Researcher: The target is the iron-sulfur cluster assembly accessory protein from Thiotrichales: MITVTPQAATQIRTASVQGNAIGLPLRIAIQQKPDGGLHYLMGFDDQQKDGDSTVETEGVTLVVDAASQPLAQGMSLDFVELEGKMEFIFINPNDPNYRAPQV

The starting antibody Fv, numbered sequentially along each chain, is: VH: QVQLVQSGAEVKKPGSSVKVSCKASGGKFKLRFLHWVRQAPGQGLEWMGEINLIIDKTDYNQRFKGRVTITADESTSTAYMELSSLRSEDTAVYYCARARVLFGFIFLDIWGQGTLVTVSS VL: DIVMTQTPLSLSVTPGQPASISCRSSQSLVNIFNHNLLHWYLQKPGQSPQLLIYEASNRASGVPDRFSGSGSGTDFTLKISRVEAEDVGVYYCMQSVQSRLTFGQGTKLEIK

This is the structural model for those sequences.
Amino acid sequence: MITVTPQAATQIRTASVQGNAIGLPLRIAIQQKPDGGLHYLMGFDDQQKDGDSTVETEGVTLVVDAASQPLAQGMSLDFVELEGKMEFIFINPNDPNYRAPQV
Amino acid sequence: QVQLVQSGAEVKKPGSSVKVSCKASGGKFKLRFLHWVRQAPGQGLEWMGEINLIIDKTDYNQRFKGRVTITADESTSTAYMELSSLRSEDTAVYYCARARVLFGFIFLDIWGQGTLVTVSS
Amino acid sequence: DIVMTQTPLSLSVTPGQPASISCRSSQSLVNIFNHNLLHWYLQKPGQSPQLLIYEASNRASGVPDRFSGSGSGTDFTLKISRVEAEDVGVYYCMQSVQSRLTFGQGTKLEIK
Repeated sequence: MITVTPQAATQIRTASVQGNAIGLPLRIAIQQKPDGGLHYLMGFDDQQKDGDSTVETEGVTLVVDAASQPLAQGMSLDFVELEGKMEFIFINPNDPNYRAPQV
Repeated sequence: QVQLVQSGAEVKKPGSSVKVSCKASGGKFKLRFLHWVRQAPGQGLEWMGEINLIIDKTDYNQRFKGRVTITADESTSTAYMELSSLRSEDTAVYYCARARVLFGFIFLDIWGQGTLVTVSS
Repeated sequence: DIVMTQTPLSLSVTPGQPASISCRSSQSLVNIFNHNLLHWYLQKPGQSPQLLIYEASNRASGVPDRFSGSGSGTDFTLKISRVEAEDVGVYYCMQSVQSRLTFGQGTKLEIK
């Protein structure tokens, strides 16, 4: 199950207003890169596709295509400051480049 | 396959209004986002406004503030653009266009055939 | 408003030769999801505009592979590897990073 932080959910709703996409789900697609890492695509999408999974969380609707669903399991979407800029990040235990916080 | 069919050409006098229709047909895709764009003779494309048919919300180019009204009738799959207080510089071809939303944003993938509106004394 | 500036405004090309059109925006066209929201349209003589390229580099359905788009941020390029007679018309770039869509001035492509 994908989770979304309150900060990310707020920004998703803000983006839907700014981009005139209110009422559309946020689509998440995950592609495997040649080096074995994951490439993430997301954005509002006005089309449903066969095999899509729909998740309602934190007041937003997410859609994950069939091919991306195994790679998205247990993933979190957050919106944080990185190097002085606010960015979405994917916290994904299925990503081979993911490193858990050290104890 | 979605097609956008617009109403026919109009000749109008200055100070009057015009209402152009745009009917979606030919597909099972429900029309959700529609934009209006005009083109004066020999000129480029100018965005006039949009309607989000999911929430029935409009947004207009500030250049037309108060003169443009965009509406829709979901039962007939028809959108309308009304431009009031017409001037000679409003002589243009008026297009409706369907927006697709794919991974966050809008591109106008299907355009109507255009409606020539001529404003002359 | 985001200002879109195209160069050149007019282009005469010998059939079979390449053509290149530049589009520059007054601010970044990268949205919060890291998409470049720059699109290219072709308006052939007497026709409505038609989508050519979306999101900087994706060809629309039915667009020949001699058309390609590139660039990011504020600088974008449309290339035609071998111009054909059917490519005549006016090319427009358009931004959709803001809901108030804006177009470049257009580039008229003619056969020399």

Modeller: Every structure and binding effect here is predicted from computer-generated interfaces, not measured.

Researcher: How would you classify heavy F33L/E50R: affinity-enhancing, affinity-reducing or neutral?

Modeller: Affinity-reducing, by prediction, so the starting design remains the current lead. Heavy Phe33 rests against target Leu24, and heavy Glu50 hydrogen-bonds to target Asn20. Leucine offers less surface and arginine reverses the charge. Either could hurt, but the variant has no reliable bound structure to show which.

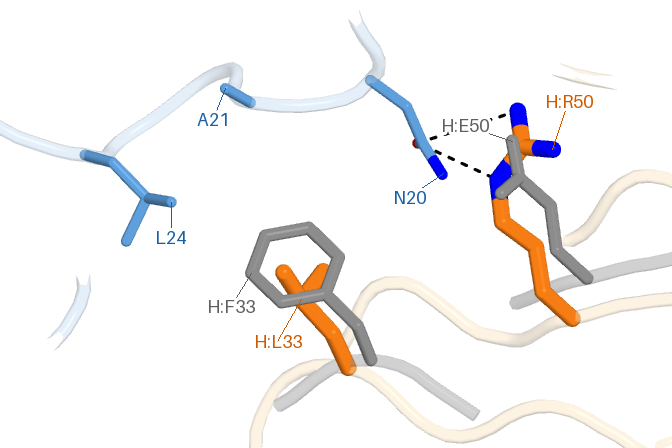
Heavy F33L/E50R near target Asn20, Ala21 and Leu24, with old side chains gray, new ones orange and target residues blue. Only one of the repeated predictions is pictured each time, with dashes for its possible hydrogen bonds; the discussion ignores those that don't recur across predictions.

Researcher: If I introduce heavy I55V/L102R, does binding go down?

Modeller: No, it is predicted to go up, and this becomes the current lead. In CDR-H3, Leu102 only grazes target Phe44 and Asp45, whereas arginine forms a salt bridge with target Asp46 and takes over packing against target Gln47 from heavy Arg100. Heavy 55 touches target Ile22 either way. The added charge pairing is a plausible cause, though the swaps aren't separated.

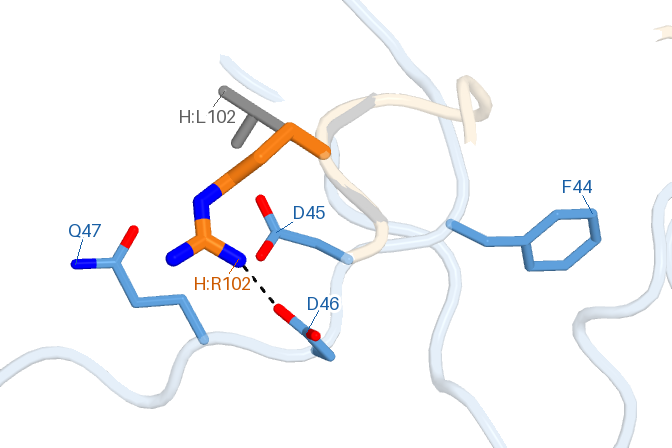
Heavy L102R beside target Phe44, Asp45, Asp46 and Gln47.

Researcher: Gain, loss or no change from heavy V55F/V101K?

Modeller: A predicted loss. Heavy Val101 sits against target Leu24 and Phe44 while its backbone bonds to target Asp46. A long, charged lysine may suit that greasy spot poorly, and phenylalanine at heavy 55 may crowd target Ile22. Both are inferences, since the variant can't be placed with confidence.

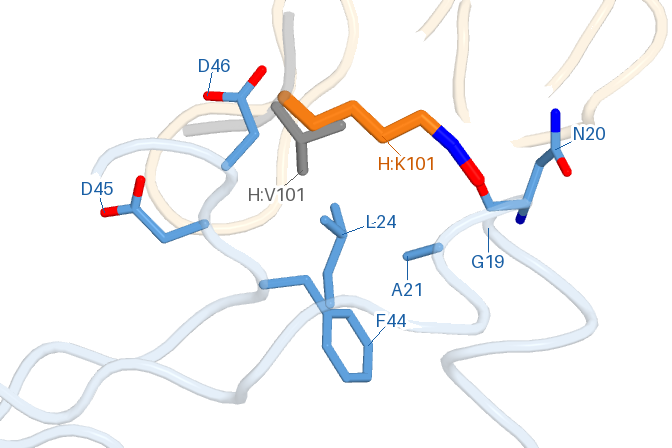
Heavy V101K among target Leu24, Phe44 and Asp46.

Researcher: I need a binder at least as good as the current lead. Does heavy E50Y/R100N/F103W with light H35L clear that bar?

Modeller: No, it is expected to fall short, and its binding geometry is uncertain. In the lead, heavy Glu50 bonds to target Asn20, heavy Arg100 pairs with target Asp46, and heavy Phe103 lies across target Arg27, Ala29, Leu41 and Met42. Light His35 bonds to the backbone of that methionine. Asparagine can't make the salt bridge, leucine can't make the histidine's bond, and both new rings need more room, so no single swap takes the blame.

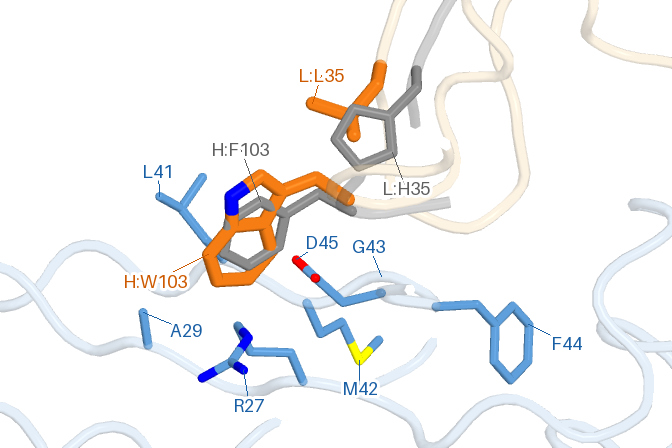
Heavy F103W and light H35L near target Arg27, Leu41, Met42 and Phe44.

Researcher: Rate heavy R32E/V55I for its effect on binding.

Modeller: Harmful, the prediction says. Heavy Arg32, in CDR-H1, hydrogen-bonds to the backbone of target Asp46. Glutamate would bring negative charge toward an acidic loop, which may repel it, though the new contacts are unresolved. Restoring isoleucine beside target Ile22 could also contribute.

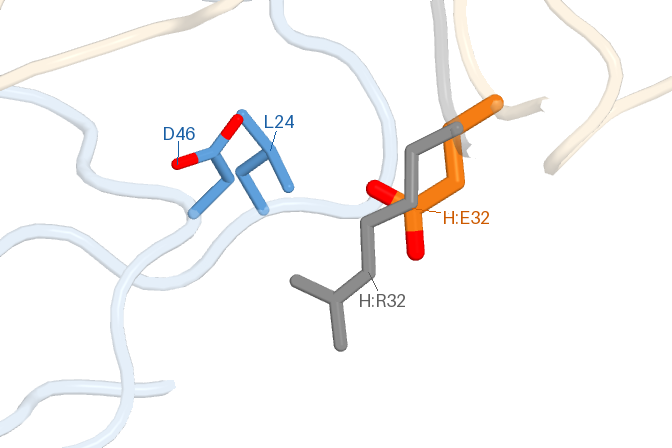
Heavy R32E near target Leu24 and Asp46.

Researcher: Is heavy N52Q with light I32L affinity-enhancing, affinity-reducing or neutral?

Modeller: Strongly affinity-reducing, as modelled. Heavy Asn52 bonds to the backbone of target Ile22, and light Ile32 nestles against target Phe79 and Phe88. Both swaps keep the chemistry but alter length or branching, which suggests that shape matters at one site or both. No dependable structure confirms that.

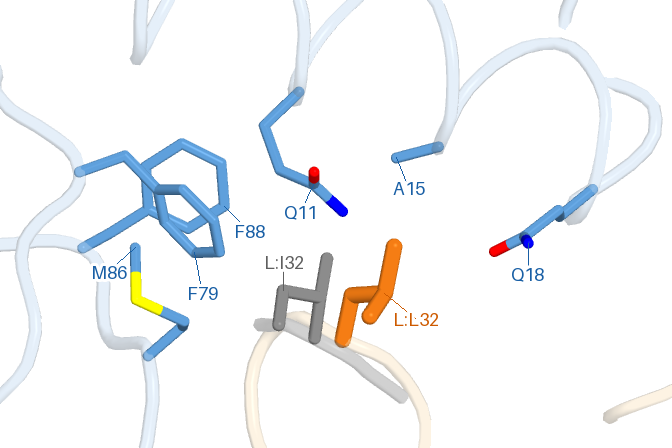
Light I32L near target Ala15, Phe79 and Phe88.

Researcher: So if I put in heavy K57R and light A56V, does binding drop?

Modeller: No, predicted binding rises, and both swaps carry forward. Heavy Lys57, in CDR-H2, has no lasting contact, while arginine lies against target Ile22, perhaps helped by its broad, flat tip. The backbone of heavy Phe103 also gains a hydrogen bond to target Asp45. Light 56 makes no steady contact before or after, so its share is unclear.

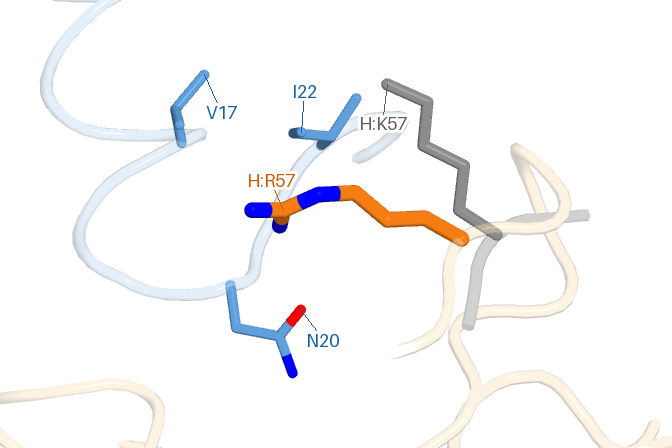
Heavy K57R near target Val17, Asn20 and Ile22.

Researcher: Heavy F103H with light F33V: gain, loss or no change?

Modeller: A large computed loss. Heavy Phe103 covers target Arg27, Ala29, Leu41 and Met42, while light Phe33, in CDR-L1, meets target Ala15, Leu26, Met42, Phe44 and Phe88. A polar histidine and a small valine probably cover this mostly hydrophobic surface poorly, though where they end up is uncertain.

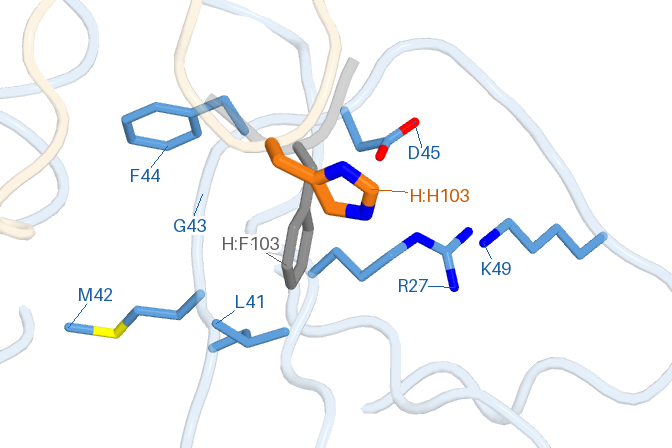
Heavy F103H near target Arg27, Leu41, Met42 and Phe44.

Researcher: Is heavy R57S/I106Q at least as good as the current lead?

Modeller: No, it is predicted to fall short. At heavy 106, glutamine trades packing against target Asn20 for a hydrogen bond to its backbone. The short serine at heavy 57 gives up target Ile22, and heavy Phe103 loses its bond to target Asp45. The new bond apparently doesn't make up for those losses.

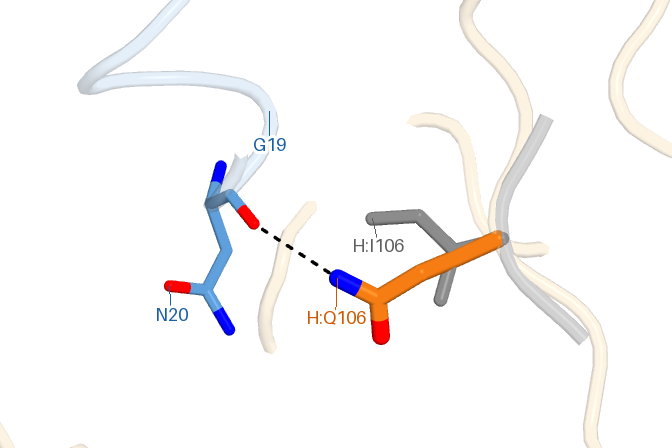
Heavy I106Q beside target Gly19 and Asn20.

Researcher: How do you rate heavy R32K with light N34G?

Modeller: About neutral in the prediction, so the current lead stays. Lysine keeps arginine's positive charge and its hydrogen bond to the backbone of target Asp46. Light 34 has no persistent contact in either form.

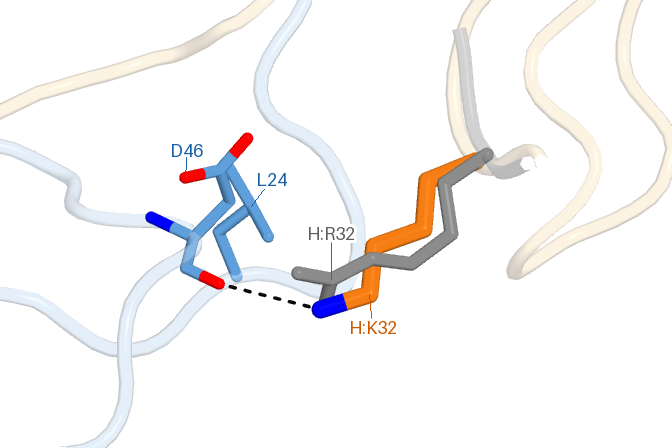
Heavy R32K near target Leu24 and Asp46.

Researcher: Classify heavy R57V/V101S/R102L with light Q98W.

Modeller: Affinity-reducing, as computed. Heavy 57 lets go of target Ile22. Heavy Ser101 bonds to the backbone of target Phe44 but loses valine's packing. Heavy Leu102 still touches target Gln47 but can neither hydrogen-bond to it nor pair with target Asp46. Light Trp98 leans on target Gln18, which glutamine only brushes, but that seems too little to compensate.

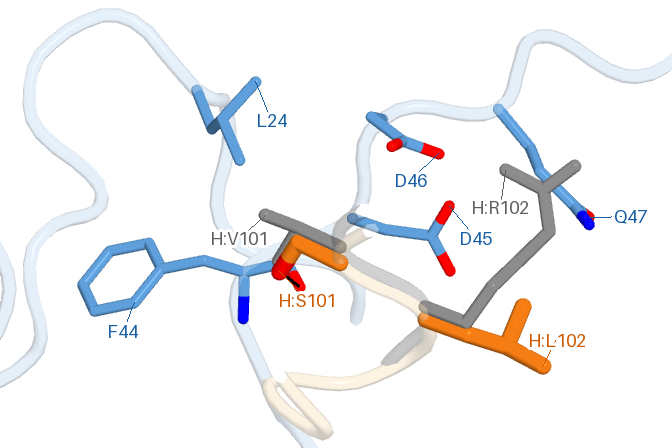
Heavy V101S/R102L among target Leu24, Phe44, Asp46 and Gln47.

Researcher: If I introduce heavy E50Y/I106K, does binding go down?

Modeller: No, it is expected to go up, making this the current lead. Heavy Lys106 keeps isoleucine's packing against target Asn20 and adds a hydrogen bond to the backbone of target Gly19, plausibly because it has a long carbon stem with a polar tip. Heavy Tyr50 engages target Asn20 much as glutamate does. Meanwhile heavy Phe103 picks up target Gly43, and light Ser99 leaves target Asn20. Either swap could contribute.

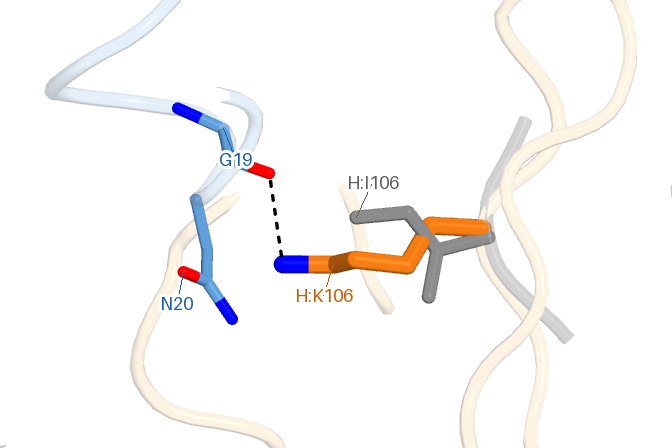
Heavy I106K beside target Gly19 and Asn20.

Researcher: Gain, loss or no change from heavy Y50E/A99G with light L37A/R100P?

Modeller: A predicted gain, and all four swaps are kept. The restored heavy Glu50 touches target Asn20 without tyrosine's hydrogen bond, while heavy Asn52 gains a bond to that residue's backbone. Heavy 99 only skims target Asp46 either way, and neither light position has a lasting contact. Light Phe33 exchanges target Ala15 for Gly43, heavy Phe103 loses its bond to target Asp45, and heavy Lys106 lifts off target Asn20. These contacts don't explain the gain.

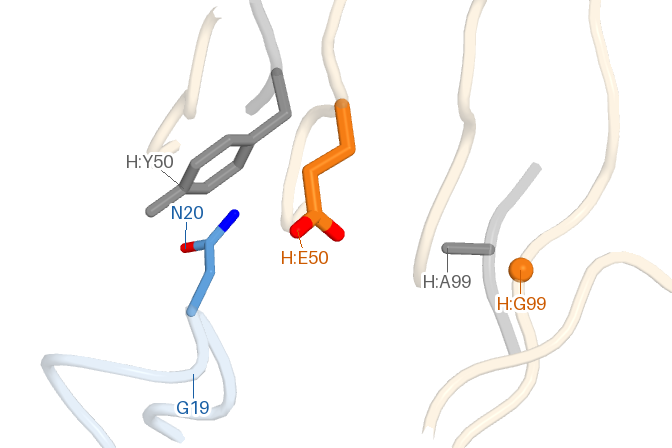
Heavy Y50E/A99G with target Gly19 and Asn20.

Researcher: I need to at least match the current lead. Does heavy R32F/R102K manage that?

Modeller: Yes, it roughly matches in predicted binding, but doesn't replace the lead. Heavy Arg32 now only grazes target Leu24 and Asp46, so little is lost when phenylalanine makes no regular contact. Heavy Lys102 gives up arginine's bond and packing with target Gln47 and just brushes target Phe44 and Asp45. Heavy Arg102 has no salt bridge in this lead, which may be why that costs so little.

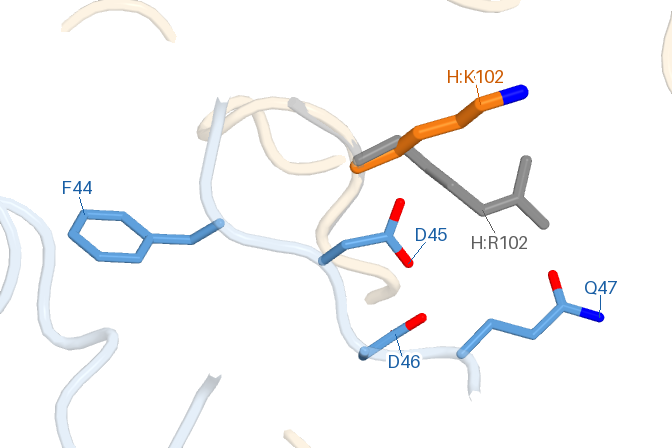
Heavy R102K beside target Phe44, Asp45, Asp46 and Gln47.

Researcher: Rate heavy R32K/F105T.

Modeller: Beneficial, by prediction, and it becomes the current lead. Heavy Lys32 recovers the hydrogen bond to the backbone of target Asp46. In the earlier, neutral variant with this swap, arginine already makes that bond, which may explain the difference. Heavy 105 has no stable contact before or after, but threonine could act indirectly through CDR-H3.

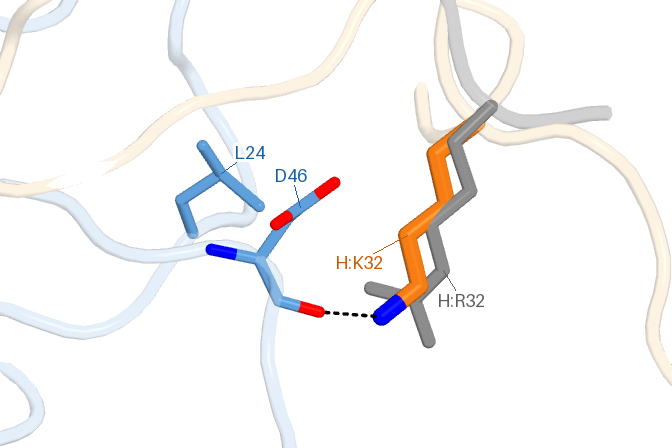
Heavy R32K beside target Leu24 and Asp46.

Researcher: How would you classify heavy D59Y/V101Y/R102H with light I32H?

Modeller: Affinity-reducing, as modelled. Heavy His102 loses target Gln47 and the salt bridge to target Asp46, which arginine makes again in this lead. Light His32 leaves target Phe79 and Phe88 for Ala15 and a bond to Gln18. Heavy Tyr101 bonds to the backbones of target Gly19 and Asn20, but gives up target Phe44 and the backbone pairing with Asp46. Heavy 59 touches target Asn20 either way. The new contacts seem not to repay the lost charge pairing and hydrophobic fit.

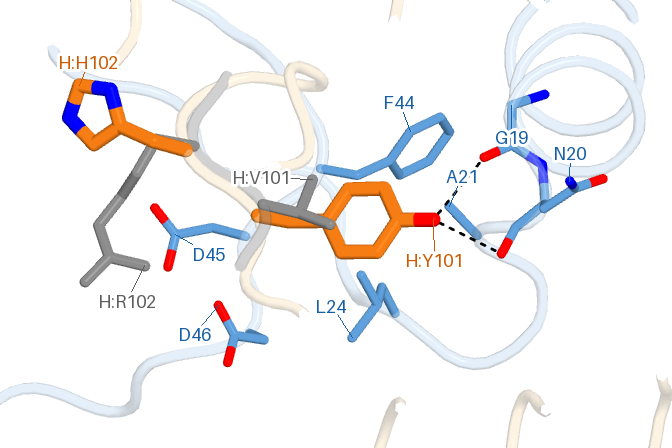
Heavy V101Y/R102H among target Gly19, Asn20, Leu24, Phe44 and Asp46.

Researcher: Which design comes out best overall?

Modeller: The current lead, which is predicted to bind far better than the start and has a confidently modelled interface. It carries heavy R32K/I55V/K57R/A99G/L102R/F105T/I106K and light L37A/A56V/R100P.

Its sequence is: VH: QVQLVQSGAEVKKPGSSVKVSCKASGGKFKLKFLHWVRQAPGQGLEWMGEINLIVDRTDYNQRFKGRVTITADESTSTAYMELSSLRSEDTAVYYCARGRVRFGTKFLDIWGQGTLVTVSS VL: DIVMTQTPLSLSVTPGQPASISCRSSQSLVNIFNHNALHWYLQKPGQSPQLLIYEVSNRASGVPDRFSGSGSGTDFTLKISRVEAEDVGVYYCMQSVQSPLTFGQGTKLEIK

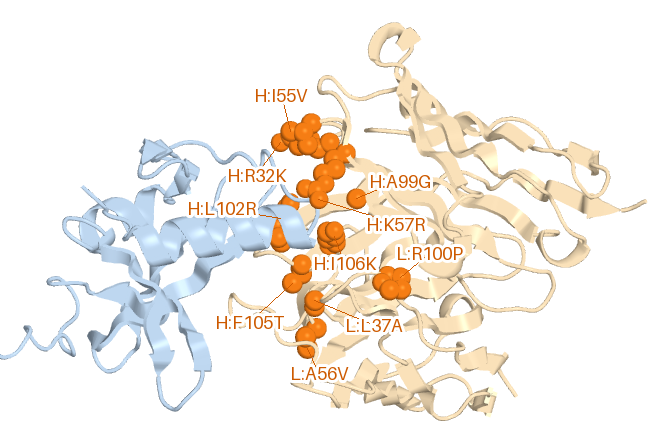
The final complex, with the target pale blue, the binder pale orange and side chains that differ from the start as orange spheres.

Researcher: So what does this target want from a binder?

Modeller: The predictions favor a hydrophobic centre: phenylalanines at heavy 103 and light 33 around target Met42, valine at heavy 101 against target Leu24 and Phe44, and isoleucine at light 32 against target Phe79 and Phe88. The CDR-H3 backbone pairs with target Phe44 and Asp46, and positive side chains at heavy 32, 100 and 102 surround that aspartate. Along the target's Gly19 to Leu24 stretch, they favor packing from heavy Phe33, Ile54, Val55 and Arg57, with hydrogen bonds to its backbone from heavy Asn52 and Lys106.

They disfavor negative charge near target Asp46, a short side chain at heavy 57, and polar or reshaped replacements in the hydrophobic centre. Because every variant combines swaps, each single-position preference remains an inference.